The target is DNA sulfur modification protein DndE.

Target sequence: MHLNKIKLTKDASDRLKQLKARTGLTPNILSRIGFCMSLSDPAIPDPGEYPEEDREFNRYTLLGEWDALYVAMLRQRMLNDELPDDAVEVDYFRAHLNRGVIALSRQVKSIADLASLAIT

Starting nanobody, numbered sequentially along the chain: QVQLVESGGGLVQAGGSLRLSCAASGFTVSTANTAWYRQAPGKEREWVAAIYRNGGRTKYADSVKGRFTISRDNAKNTVYLQMNSLKPEDTAVYYCYVIYKGAYWGQGTQVTVSA

All structures and binding outcomes here are computed rather than measured, and they may be mistaken.

## Design 1: G55T

What happens when the binder's CDR2 takes G55T?

Prediction: Binding is stronger than for the starting nanobody. Gly55 has no lasting contact with the target, whereas Thr55 rests against the target's Glu82 and hydrogen bonds to it through both backbone and side chain. A hydroxyl is a natural partner for a carboxylate, which probably explains the gain. The binder's Asn33 also comes to lie against the target's Ile44. G55T carries forward into the running best.

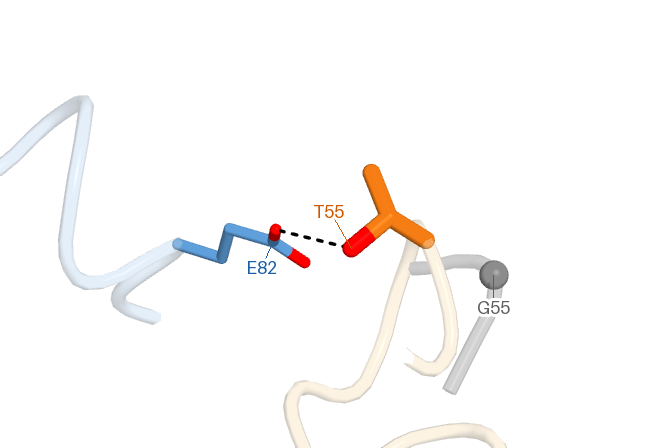
G55T beside the target's Glu82, with the old side chain gray, the new one orange and target residues blue. These views use one predicted model apiece and draw its polar contacts as dashes; the text goes by what most predictions agree on, which may be fewer bonds.

## Design 2: Y52M/K101F

How does the running best respond to Y52M in CDR2 with K101F in CDR3?

Prediction: It is less likely to bind, by the model. Met52 keeps the tyrosine's packing against the target's Asp81 and Glu82 and adds Ile44, while Phe101 presses on the target's Pro84 and Asp86, which lysine only grazed. Elsewhere, the binder's Lys59 gains a salt bridge to the target's Asp81 but nears its like-charged Arg77, and the binder's Arg57 loses its salt bridge to Glu82. Neither substitution can be blamed separately.

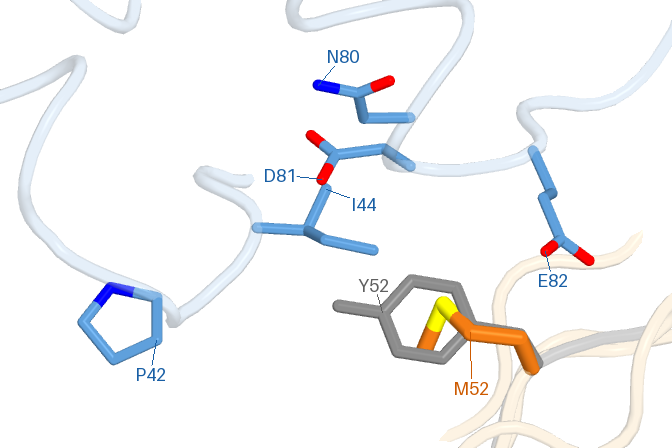
Y52M with the target's Ile44, Asp81 and Glu82.

## Design 3: Y52K

The target's Asp81 and Glu82 are acidic, so what does Y52K do beside them?

Prediction: Binding weakens. Lys52 lies against both residues, as tyrosine did, but forms no salt bridge, and the binder's Arg57 loses its own with Glu82. A broad, rigid ring may fit here better than a flexible chain, even a positively charged one.

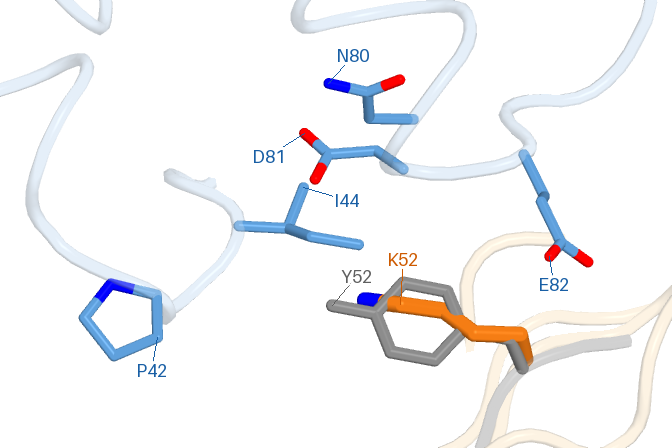
Y52K with the target's Asp81 and Glu82.

## Design 4: Y52V/R53I

What if CDR2 takes the branched hydrophobic pair Y52V/R53I?

Prediction: The nanobody is far less likely to bind, and the model cannot place it reliably. In the running best, Tyr52 covers the target's Asp81 and Glu82, and Arg53 hydrogen bonds to the target backbone at Glu82 and Leu83. Valine is much shorter than tyrosine and isoleucine's side chain cannot donate hydrogen bonds, so either change could be responsible.

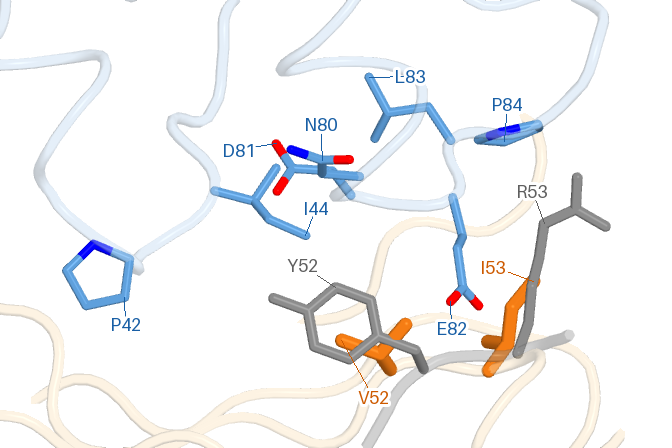
Y52V/R53I with the target's Asp81, Glu82 and Leu83.

## Design 5: T55S

What follows when T55S removes a methyl group from the binder's CDR2?

Prediction: Binding is essentially unchanged. Ser55 gives up threonine's packing against the target's Glu82 but preserves the backbone and side-chain hydrogen bonds. This suggests that the hydroxyl matters more than the methyl. The running best keeps Thr55.

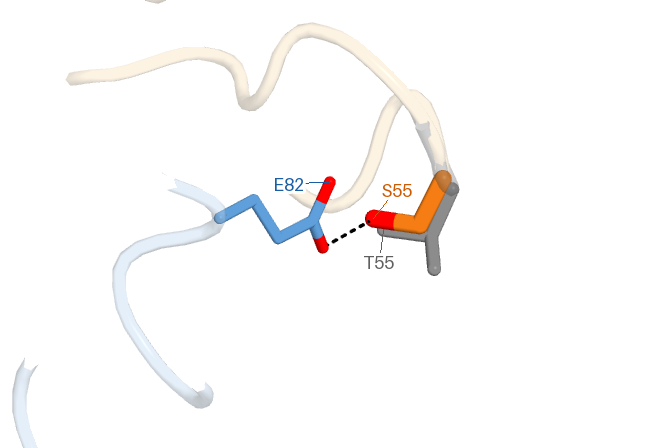
T55S with the target's Glu82.

## Design 6: Y52N/A103S

How do the small polar side chains of Y52N/A103S fare in CDR2 and CDR3?

Prediction: Binding is much weaker, and no dependable complex emerges. The substitutions replace the binder's Tyr52, which lay against the target's Asp81 and Glu82, and Ala103, which only brushed its Asp46. Losing the ring is a plausible cause, given design 3, but serine's share is unknown.

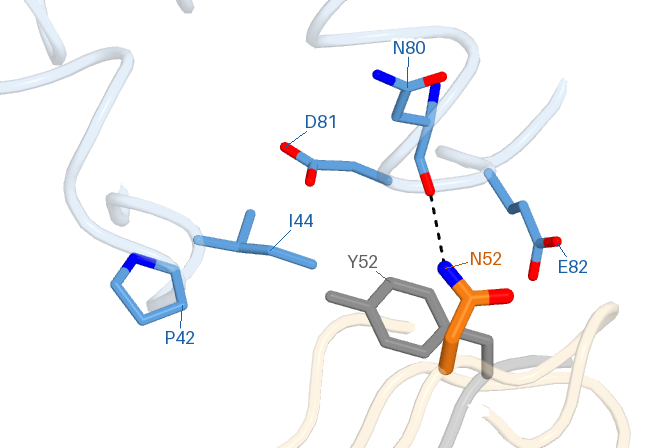
Y52N with the target's Asp81 and Glu82.

## Design 7: T55V

Valine has nearly the shape of threonine, so what does T55V do in CDR2?

Prediction: By the model, binding becomes far less likely. Val55 holds none of threonine's contacts with the target's Glu82, and the binder's Asn54 loses its backbone hydrogen bond to that residue too. New contacts, including a hydrogen bond from the binder's Trp105 to the target's Asp46, do not compensate. Together with serine, valine points to the hydroxyl as the useful feature.

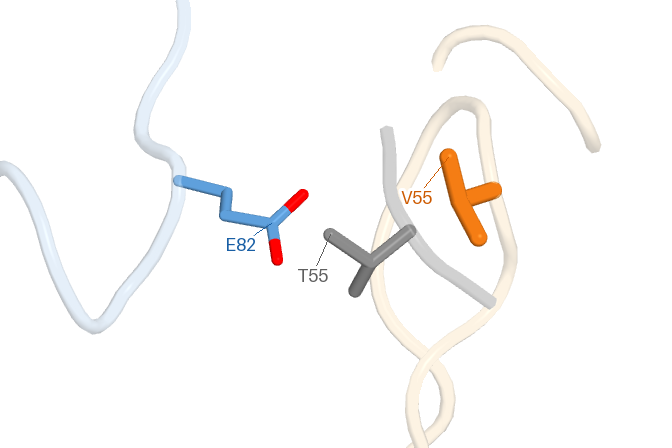
T55V with the target's Glu82.

## Design 8: K101R

Does it matter if K101R exchanges one positive side chain for another in CDR3?

Prediction: Binding stays about level. Like lysine, Arg101 only skims the target's Pro84 and Asp86, so its guanidinium group apparently finds little to do. Lys101 stays.

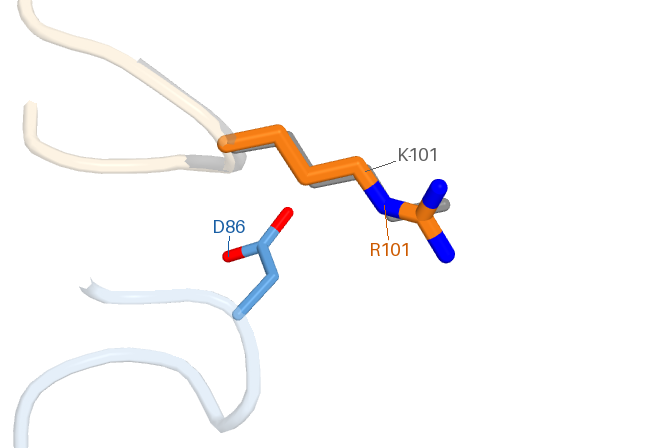
K101R with the target's Asp86.

## Design 9: Y97H

What comes of placing a smaller ring in CDR3 with Y97H?

Prediction: The model finds this design more likely to bind. Tyr97 packs against the target's Asp46, while His97 makes only glancing contact. Histidine can be a good neighbour for a carboxylate, but these contacts do not explain the gain. Y97H joins G55T in the running best.

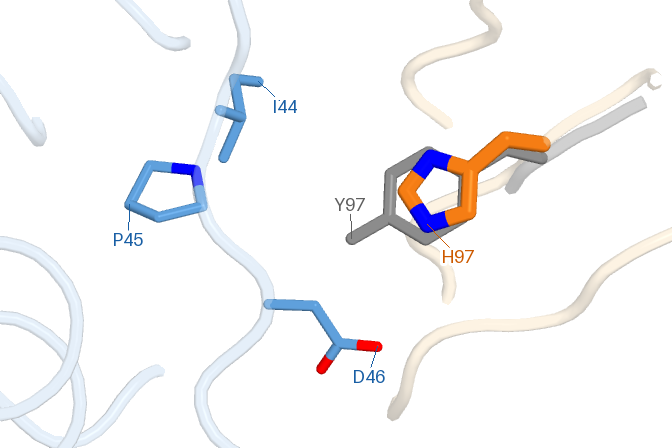
Y97H with the target's Ile44, Pro45 and Asp46.

## Design 10: T55P/A103E

What is the effect of T55P in CDR2 together with A103E in CDR3?

Prediction: Binding weakens sharply, and the binder's position becomes uncertain. Proline has neither the hydroxyl nor the backbone NH available to Thr55 for bonding with the target's Glu82. Glutamate brings a negative charge to where Ala103 lay against the target's Asp46. Both could hurt, and this design cannot separate them.

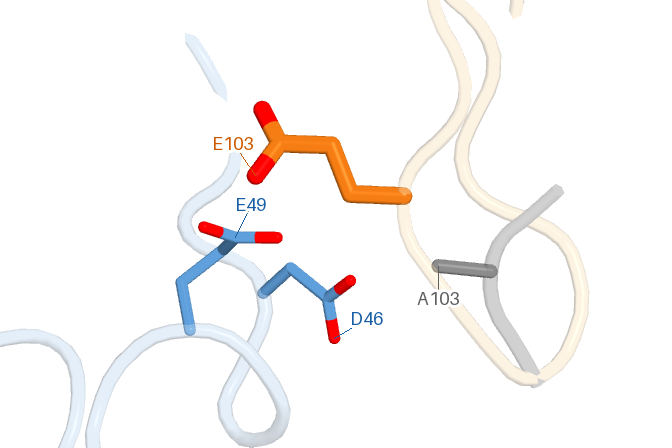
A103E with the target's Asp46 and Glu49.

## Design 11: I99L/A103G

What happens when CDR3 is reshaped by I99L/A103G?

Prediction: Binding strengthens. Ile99 lay against the target's Ile44 and Pro84, whereas Leu99 lies against Ile44 and Asp46. Gly103 largely withdraws from Asp46, and the binder's His97 now packs against that residue and hydrogen bonds to it. The binder's Arg53 loses a salt bridge to the target's Asp85 but settles on Pro84, and its Asn33 loses a hydrogen bond to the Glu82 backbone.

The pair may give histidine room to engage Asp46, though neither substitution can claim the credit alone. Both enter the running best.

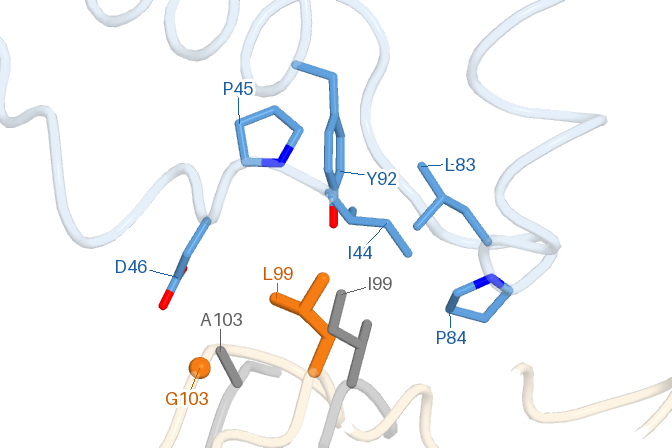
I99L/A103G with the target's Ile44, Asp46 and Pro84.

## Design 12: R57Q

What does removing a positive charge from CDR2 with R57Q do?

Prediction: The likelihood of binding hardly moves. Arg57 forms a salt bridge with the target's Glu82 and hydrogen bonds to its Asn80 backbone, while Gln57 merely brushes Glu82. Those interactions seem dispensable, so the lost salt bridge is a doubtful explanation for designs 2 and 3. The running best retains Arg57.

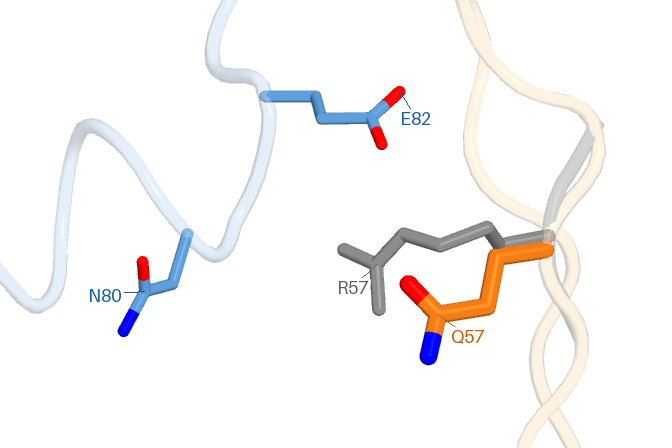
R57Q with the target's Asn80 and Glu82.

## Design 13: L99G

How does the binder fare when L99G removes a CDR3 side chain?

Prediction: Binding is weaker. Leu99 sits against the target's Ile44 and Asp46, and glycine maintains contact with neither. Isoleucine and leucine both reach Ile44, which suggests that this position needs hydrophobic bulk to cover it.

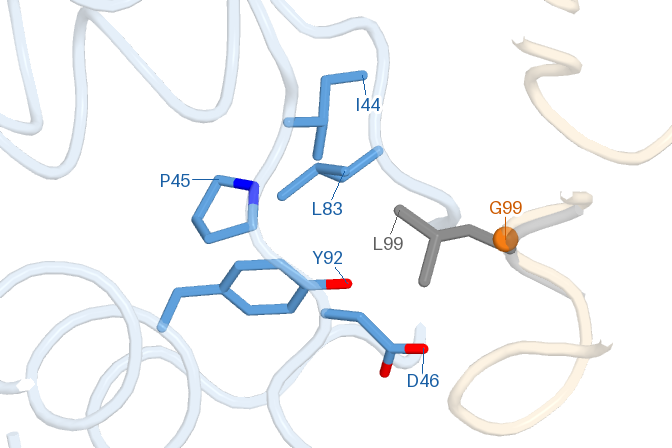
L99G with the target's Ile44 and Asp46.

## Design 14: G103L

And what if G103L adds a side chain further along CDR3?

Prediction: The design is less likely to bind. Leu103 packs against the target's Asp46, which glycine scarcely reached, but the binder's His97 loses both its packing and its hydrogen bond there. Leucine seems to displace a polar partner better suited to the carboxylate.

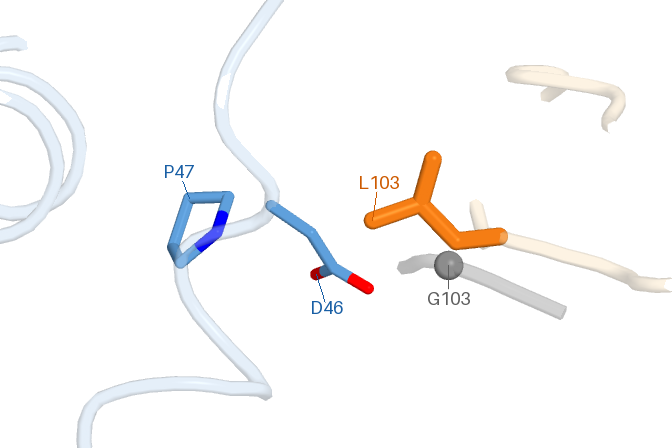
G103L with the target's Asp46 and Pro47.

## Design 15: Y52N/R53N

What results from neighbouring asparagines in CDR2, Y52N/R53N?

Prediction: Binding is far weaker. Asn52 trades tyrosine's packing on the target's Asp81 and Glu82 for a hydrogen bond to the Glu82 backbone. Asn53 loses arginine's hold on the target's Glu82, Leu83 and Pro84. The binder's Asn33, Asn54 and Thr55 also lose hydrogen bonds to this target loop, despite new contacts from its Lys59. The larger side chains at 52 and 53 may help seat their neighbours, though their separate roles are unresolved.

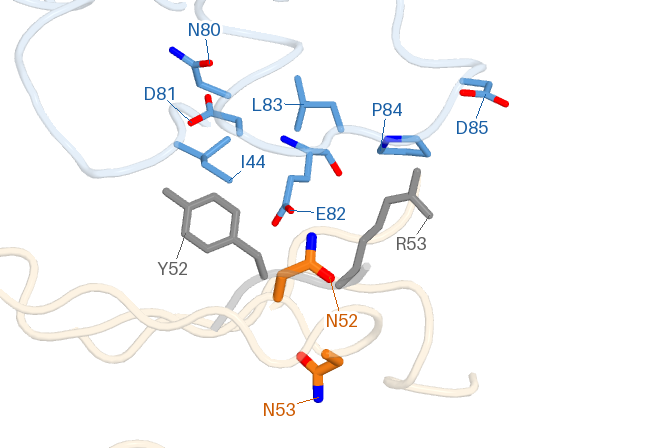
Y52N/R53N with the target's Asp81, Glu82, Leu83 and Pro84.

## Design 16: N33S/N54R

What happens with N33S in CDR1 and N54R in CDR2?

Prediction: There is little change in binding. Asn33 rests on the target's Ile44 and hydrogen bonds to its Asp81 backbone, while Ser33 makes only faint contact. Arg54 preserves asparagine's hydrogen bond to the target's Glu82, which uses the binder's backbone and so needs no particular side chain. Both positions look tolerant, unless opposing effects cancel. The running best is unchanged.

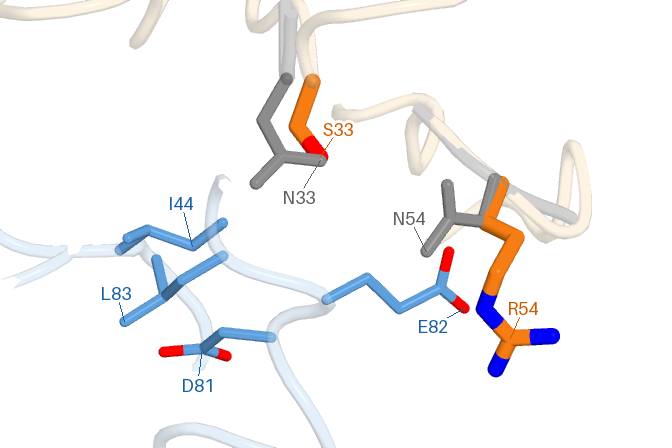
N33S/N54R with the target's Ile44, Asp81 and Glu82.

## The overall best

Design 11 is the overall best, carrying G55T/Y97H/I99L/A103G. Its predicted binding is far stronger than that of the starting nanobody, and the model is confident of its interface.

Final sequence: QVQLVESGGGLVQAGGSLRLSCAASGFTVSTANTAWYRQAPGKEREWVAAIYRNTGRTKYADSVKGRFTISRDNAKNTVYLQMNSLKPEDTAVYYCHVLYKGGYWGQGTQVTVSA

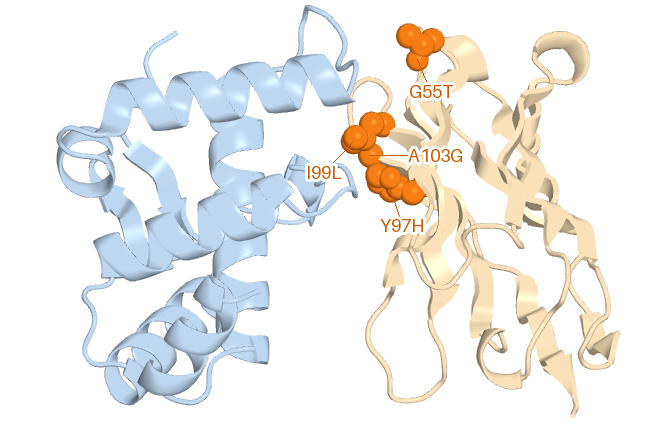
The whole final complex, with the target pale blue, the binder pale orange and side chains that differ from the start as orange spheres.

## What this target wants

Around the target's Asp81 to Pro84, the predictions favor a CDR2 with a small hydroxyl side chain, threonine or serine, at 55 to bond with Glu82. They also favor keeping Tyr52 for packing and Arg53 for hydrogen bonds to the target backbone, although Arg53 is only ever changed together with Tyr52.

Around the target's Ile44 and Asp46, they favor a CDR3 with histidine at 97, a hydrophobic side chain such as leucine at 99, and little bulk at 103. The binder's positions 33, 54, 57 and 101 appear more forgiving. Its framework supplies contacts that remain untested: Glu44 with the target's Arg106, Trp47 with Pro42 and Ala43, and Trp105 with Glu49.

The predictions argue against valine at binder position 55, replacing the ring at 52, emptying 99 or crowding 103. Although the target surface is acidic, adding positive charge brings no predicted gain in these designs, and well-placed hydrogen bonds and close fit appear to count for more.